# Substitutions in a minibinder against UPF0435 protein OB1527

The target is the bacterial UPF0435 protein OB1527.

Target sequence: MNLDQPSTENMKYILDTLAEELQIVNRSIMEVEDYNLDKYEDLKMMYEMVKTKGQLSALEKQAFIQELSSIRK

Starting binder sequence: SASPRDTREVYEKFLKFLNEVAEPDVDAARKRIAELVDEIKREFPLIPDSMLNRMRRILNRAFDLKKALNAQ

Predicted starting complex, target first:
Amino acid sequence: MNLDQPSTENMKYILDTLAEELQIVNRSIMEVEDYNLDKYEDLKMMYEMVKTKGQLSALEKQAFIQELSSIRK
Amino acid sequence: SASPRDTREVYEKFLKFLNEVAEPDVDAARKRIAELVDEIKREFPLIPDSMLNRMRRILNRAFDLKKALNAQ
């Protein structure tokens, strides 16, 4: 997947991957419609941090979830 | 603008810090986080402030959560 260009499709892929890596069960906070496309680079940053870290502790996952919630509309 | 390589190196510095200080004295952590951000800003001047602010918030959230759990 080439994520260099902002798009709703790429943003959906990023959010789906974040939900998987952060083990988010309630996907209602991961609806692509709840994020402005002008937040694309912020979401991509979160995605790349999570992918770079790999194994996240429960505390780390919660910190990322809280930050993701702050990006939401 | 910052290069993709510089961006990845900045990510790795933050994530290494997050991993290394998961159990430390959380009251001192805020000062250490500010020092890390200042160091990164000096070493990588093209990194956007928004990226540094995001990383600072994530680190502070992790240490705040650890402090809350340890206080119980």
């Amino acid at each position: 997947m080439n994520l260099d260009q902002p798009s709703t499709e790429n943003m959906k892929y990023i959010l789906d991957t974040l939900a998987e890596e952060l083990q988010i069960v309630n996907r209602s906070i991961m609806e692509v419609e709840d994020y402005n496309l002008d937040k694309y680079e912020d979401l991509k940053m979160m995605y790349e941090m999570v992918k770079t870290k790999g194994q996240l502790s429960a505390l780390e996952k919660q910190a990322f979830i809280q930050e993701l919630s702050s990006i939401r509309k | 603008s910052a290069s993709p390589r510089d961006t990845r190196e900045v990510y790795e510095k933050f994530l290494k810090f997050l991993n290394e200080v998961a159990e430390p004295d959380v009251d001192a952590a805020r000062k250490r986080i500010a020092e890390l951000v200042d160091e990164i800003k000096r070493e990588f001047p093209l990194i956007p402030d928004s990226m540094l602010n995001r990383m600072r918030r994530i680190l502070n959230r992790a240490f705040d959560l650890k402090k809350a759990l340890n206080a119980q």

All structures and binding effects described here are computed predictions, not measurements.

## Round 1: R61E

R61, on the binder's third helix, lies against target A63, Q66 and E67 and forms a salt bridge with E67. R61E reverses its charge.

The variant scores far below the starting design, and the prediction cannot place it reliably on the target. Glutamate probably turns an attraction to E67 into a repulsion.

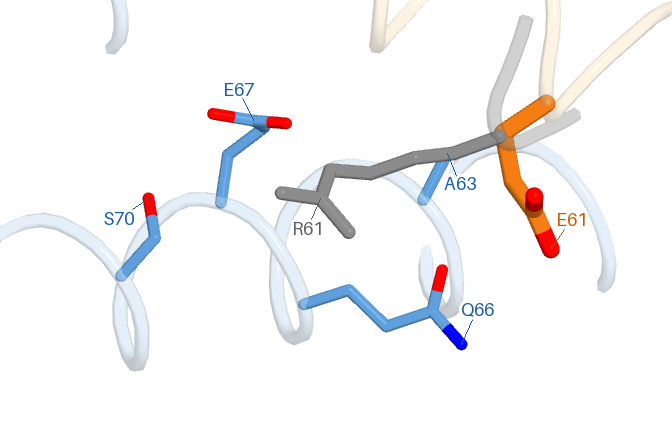
R61E, with the old side chain in gray, the new one in orange, and target A63, Q66, E67 and S70 in blue. Here and below, any dashes link polar atoms that lie close in one sampled model; the text counts only contacts that most of the models share.

## Round 2: L65K and L69M

Two leucines on helix 3 change together. Binder L65 rests on target L59, Q62, A63 and Q66, while L69 only grazes L59.

The pair is predicted to bind far worse, and no dependable bound arrangement emerges. A lysine charge may be costly beside nonpolar L59 and A63, but its effect cannot be separated from that of L69M.

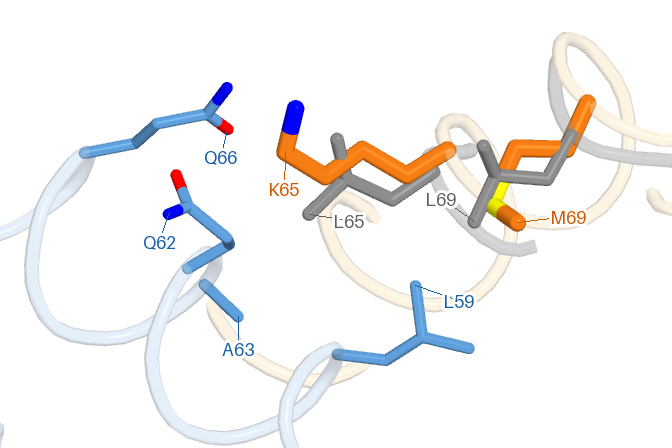
L65K and L69M with target L59, Q62, A63 and Q66.

## Round 3: L65I

L65I puts an isomer in place of the leucine that meets target L59, Q62, A63 and Q66.

The prediction is about level, so the starting design remains the running best. Isoleucine loses L59 but keeps the other contacts, suggesting that a similarly sized aliphatic side chain can do much the same job.

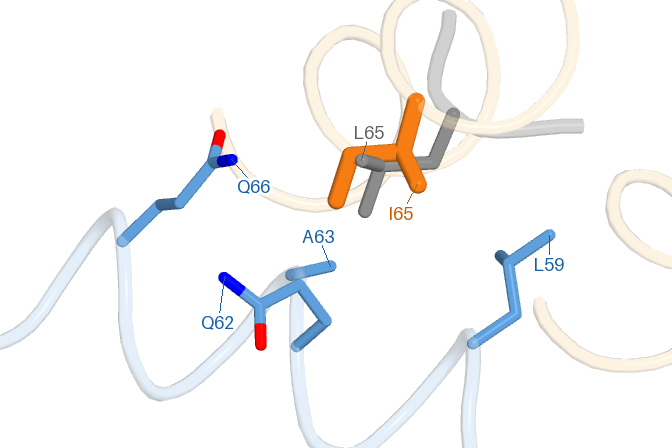
L65I beside target L59, Q62, A63 and Q66.

## Round 4: L18V

On the binder's first helix, L18 leans against target E60. L18V shortens it by a carbon.

The modelled interface deteriorates. Valine scarcely reaches E60, and contacts also disappear between binder L15 and target T52 and between binder L65 and target L59. The shorter side chain may let both helices sit differently.

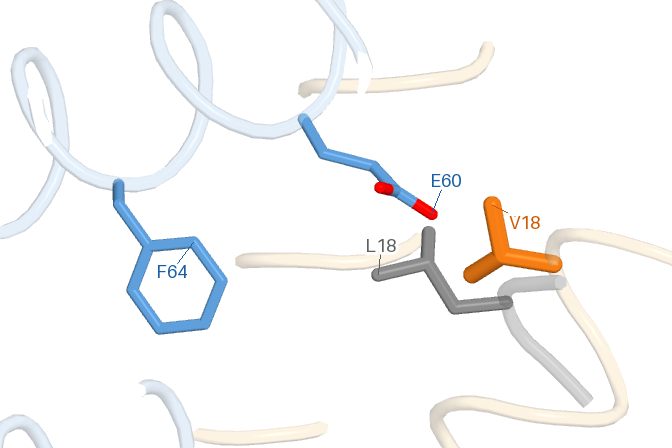
L18V with target E60 and F64.

## Round 5: M51E and I58Y

Both substitutions fall on helix 3, where binder M51 touches target M45 and binder I58 sits against target F64 and E67.

This variant comes out far behind in the prediction, with its position on the target uncertain. M51E brings a charge to a nonpolar contact, and I58Y adds a large ring to the middle of the interface. Either or both could be responsible.

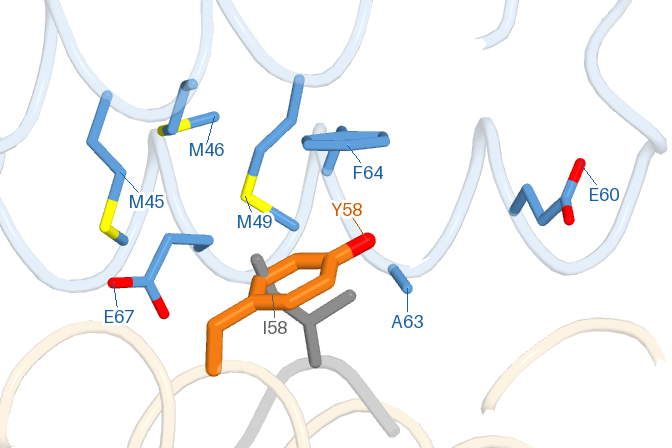
I58Y among target residues including M49, A63, F64 and E67.

## Round 6: R61L

R61L replaces the arginine that touches target A63 and Q66 and pairs with E67, making the position nonpolar.

Predicted binding is worse. Leucine reaches the same residues but cannot form the salt bridge, and binder L65 loses target L59. Packing alone apparently does not make up for the missing charge pair.

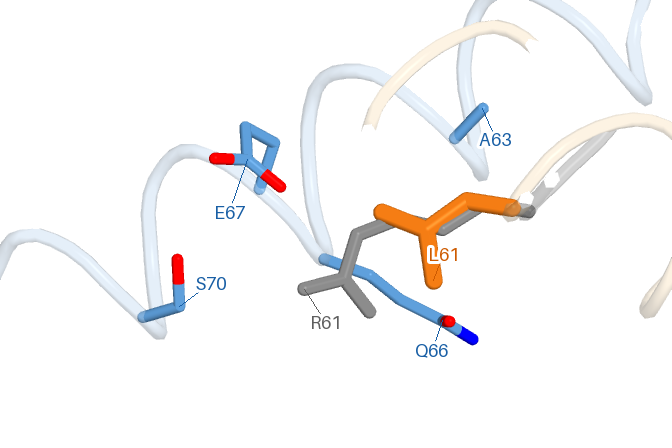
R61L facing target A63, Q66, E67 and S70.

## Round 7: R61N

R61N puts a short, neutral amide where arginine stretches across target A63, Q66 and E67.

It scores below the running best. Asparagine touches only A63, so a polar group seems insufficient without the length and charge to engage E67.

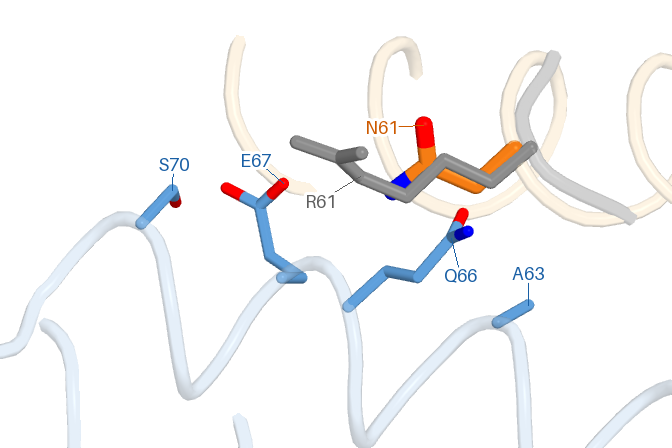
R61N with target A63, Q66, E67 and S70.

## Round 8: L65F

L65F introduces an aromatic ring at the leucine that contacts target L59, Q62, A63 and Q66.

The variant falls behind in the prediction. Phenylalanine retains Q62, A63 and Q66, just as isoleucine does, so the contacts do not explain the difference. Its larger, flat shape may fit less comfortably.

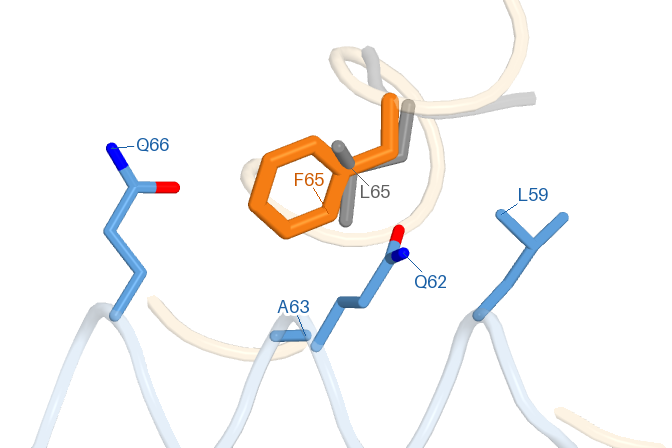
L65F near target L59, Q62, A63 and Q66.

## Round 9: I58K

Binder I58, which nestles against target F64 and E67, becomes a long, positively charged lysine.

The design is predicted to bind far worse, and no trustworthy complex is obtained. Although E67 offers an opposite charge, the likely cost of burying lysine beside F64 suggests that this site calls for a nonpolar residue.

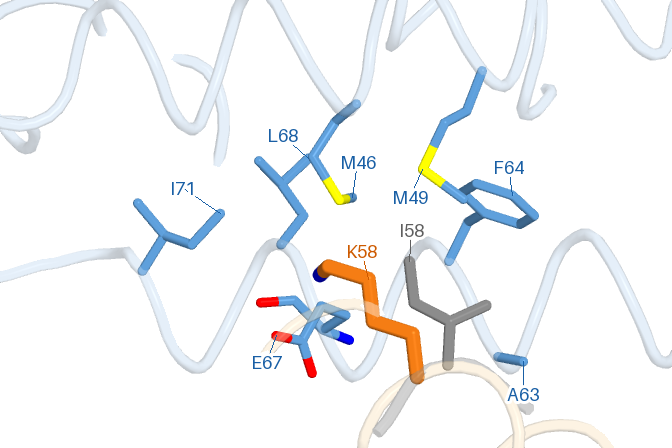
I58K laid onto the earlier design's pose, with target residues including M46, M49, F64 and E67.

## Round 10: L18Y

L18Y exchanges the helix 1 leucine next to target E60 for tyrosine.

The result scores far below the running best. Its placement is too uncertain for contacts to be read, though a plausible explanation is that the rigid ring needs more room than this site offers.

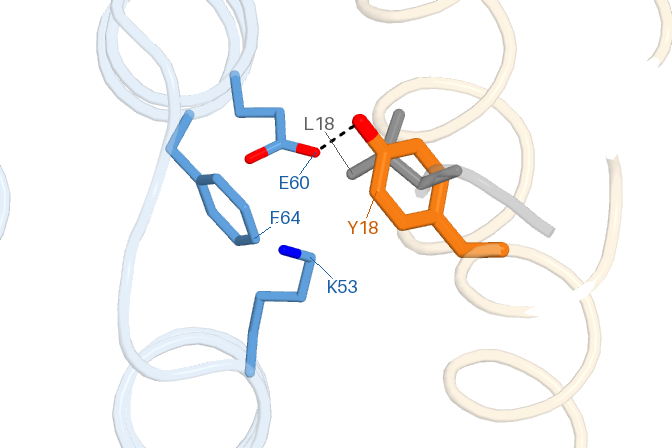
L18Y with target K53, E60 and F64.

## Round 11: L65T

L65T places a small, polar threonine where leucine spans target L59, Q62, A63 and Q66.

The modelled interface worsens. Threonine keeps only L59, probably because it is too short to cover the rest of this patch on the target helix.

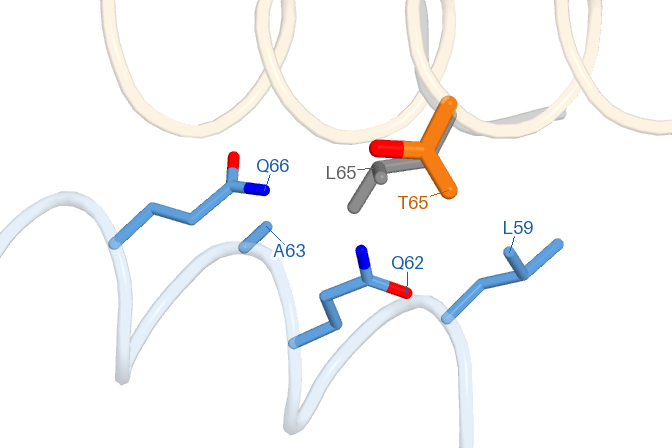
L65T alongside target L59, Q62, A63 and Q66.

## Round 12: N19W and R57Y

Binder N19, on helix 1, lightly brushes target K53 and E60. Binder R57, on helix 3, makes a salt bridge with target E67. Both become aromatic.

Together they come out far behind, and the prediction settles on no clear binding mode. Tyrosine cannot keep the salt bridge, and tryptophan may crowd its neighbours, but neither substitution is tested alone.

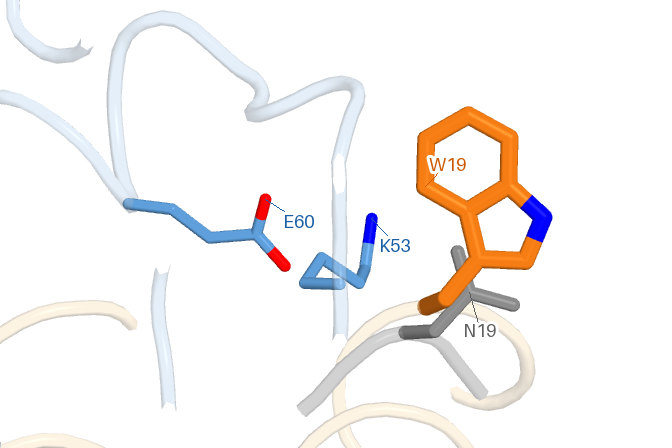
N19W with target K53 and E60.

## Round 13: R54W

Binder R54, on helix 3, lies along target M45, M46 and I71 and forms salt bridges with D42 and E67. R54W replaces it with a broad, neutral ring system.

The modelled interface deteriorates sharply. Tryptophan meets target M45, M46, M49 and F64, and the salt bridges vanish. Binder M55 also loses target M49, and binder R57 loses target E67. These losses suggest that the ring's bulk disrupts neighbouring contacts, so the missing charge need not be the cause.

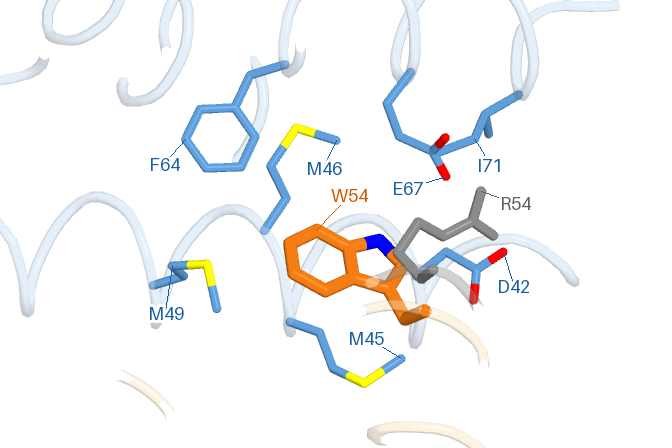
R54W among target residues including D42, M45, M46, M49, F64 and E67.

## Round 14: R61Y

R61Y sets a tyrosine in place of the arginine that contacts target A63, Q66 and E67.

The variant is predicted to bind worse. Tyrosine keeps those neighbours without the salt bridge, and binder L65 slips off target A63. With leucine, asparagine and tyrosine all behind, and glutamate far behind, positive charge appears to matter at position 61.

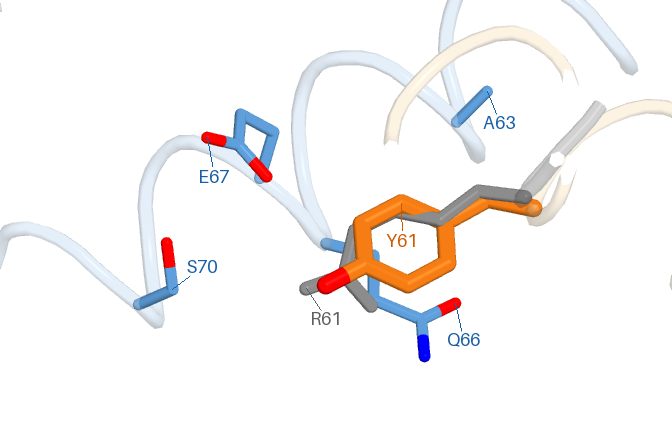
R61Y beside target A63, Q66, E67 and S70.

## Round 15: L18M

L18M swaps the leucine against target E60 for a flexible, unbranched methionine.

The two designs score about the same, and the starting design is still the running best. Methionine keeps E60 and also reaches target F64, without a clear benefit. Taken with valine and tyrosine, this points to a preference for medium-sized nonpolar side chains at position 18.

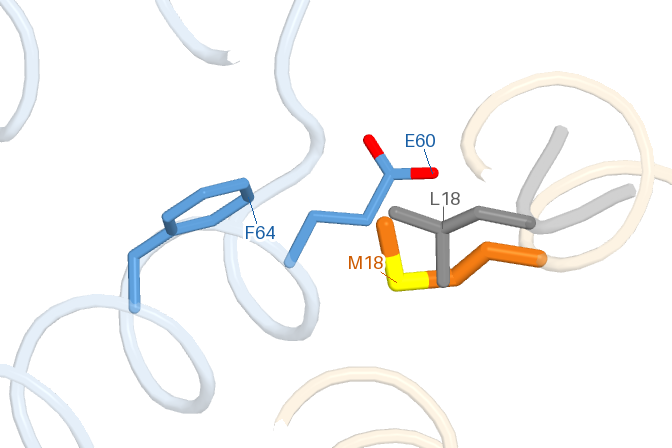
L18M with target E60 and F64.

## Round 16: L15A

Binder L15, on helix 1, presses against target M49, T52 and K53. L15A trims its side chain to a methyl group.

The variant comes out far ahead in the prediction and becomes the running best. Alanine gives up M49 but keeps T52 and K53. Target K53 also gains a contact with binder L18 and a hydrogen bond with binder N19. Leucine may have been propping helix 1 away from the target, so that removing bulk lets other residues engage.

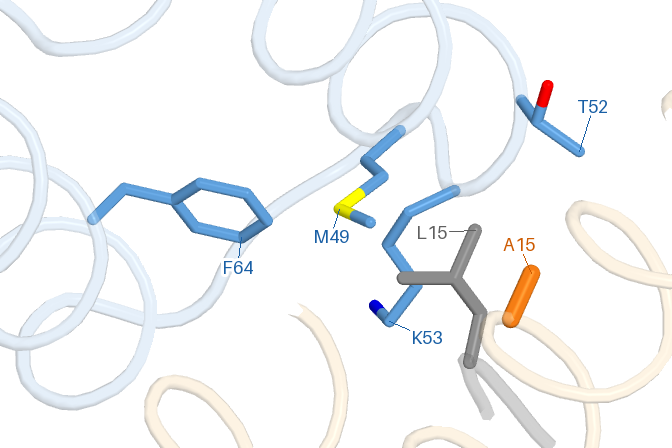
L15A with target M49, T52, K53 and F64.

## Round 17: F17I and R54L

Both substitutions are added to the L15A design. Binder F17, on helix 1, has no consistent contact with the target. Binder R54 touches target M45, M46 and I71 and bridges to D42 and E67.

The modelled interface improves, and both are carried forward. L54 forgoes the salt bridges and sits against target M45, M46, M49 and E67, while I17 stays off the interface. Binder L65 gains contact with target Q66 relative to the L15A design, and binder A15 loses target T52.

Leucine plausibly suits the methionine cluster without the crowding suspected for tryptophan. However, F17I could act through the binder's own structure, so the gain belongs to the pair.

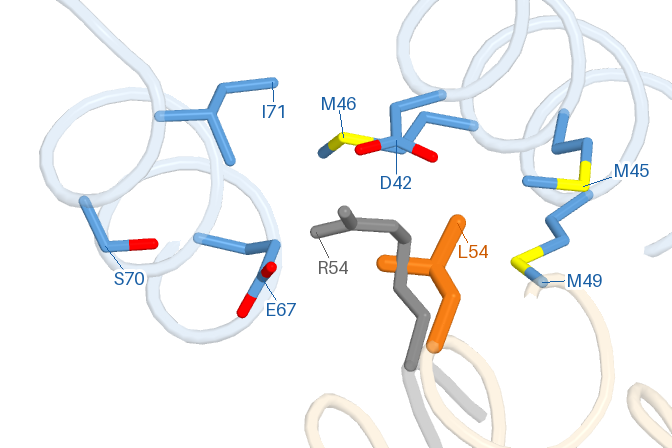
R54L among target residues including D42, M45, M46, M49 and E67.

## Round 18: E12S

Binder E12, on helix 1, makes only glancing contact with target T52. E12S shortens it and removes its charge.

Predicted binding is essentially unchanged, and the substitution is not kept. Serine likewise just skims T52, which suggests that this position contributes little with either residue.

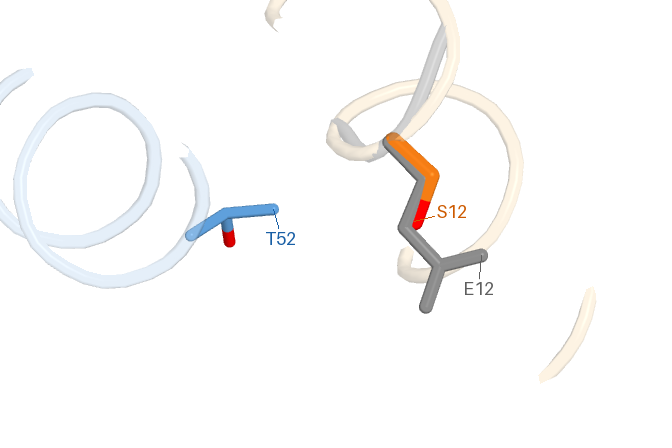
E12S next to target T52.

## Round 19: I33A

I33 lies on the binder's second helix and makes no sustained contact with the target. I33A reduces it to alanine.

The variant scores above the running best and replaces it. Alanine also stays off the interface, but contacts shift elsewhere: binder A15 regains target T52, binder V21 meets target L59, and binder I58 adds target A63, while binder F14 loses target F64. No direct contact explains the gain, though altered packing within the binder may reposition helices 1 and 3.

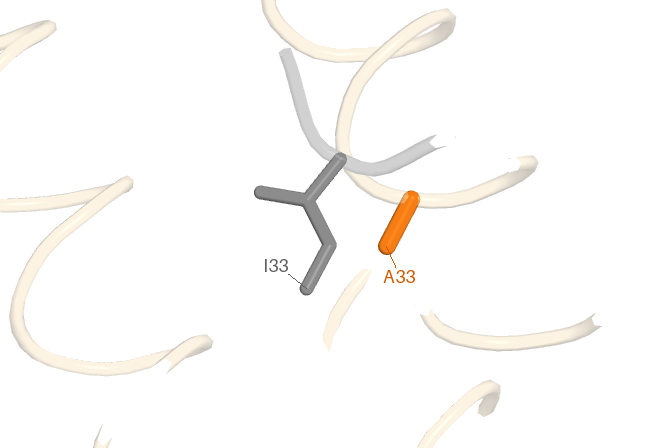
I33A, with no target residue near enough to be drawn.

## The final design

The best design overall carries L15A, F17I, I33A and R54L. It is predicted to bind far better than the starting design, and its interface is modelled with confidence.

Final binder sequence: SASPRDTREVYEKFAKILNEVAEPDVDAARKRAAELVDEIKREFPLIPDSMLNLMRRILNRAFDLKKALNAQ

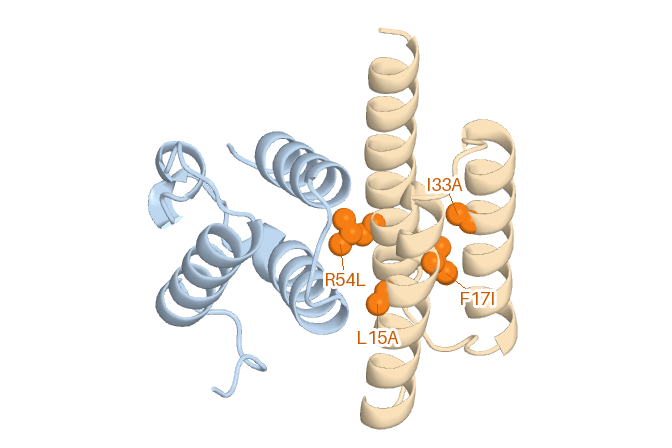
The whole final complex, with the target in pale blue, the binder in pale orange, and side chains that differ from the start as orange spheres.

## What this target wants from a binder

The predictions favor a nonpolar face, built from binder helices 1 and 3, over target M45, M46, M49 and F64. Binder Y11, F14, L18, M51, L54, M55 and I58 supply it. Moderate size appears to suit this surface: leucine or methionine at 18, isoleucine at 58, and leucine at 54, which is tested only together with F17I. Alanine is favored over leucine at 15, facing target T52 and K53, and over isoleucine at 33, away from the interface.

Beside that face, the predictions favor arginine at binder position 61, paired with target E67 and, in the final model, hydrogen bonded to target S70. Binder R57 also bridges to E67, although its contribution is not isolated. Position 65 does best with leucine or isoleucine against target Q62, A63 and Q66, while binder V21 and K66 help cover target L59.

The predictions disfavor neutral or acidic replacements at 61, lysine at 58, small residues such as valine at 18 or threonine at 65, and the aromatic rings tried at 18, 54 and 65. Overall, they favor side chains that fill their own sites while leaving their neighbours room to reach the target.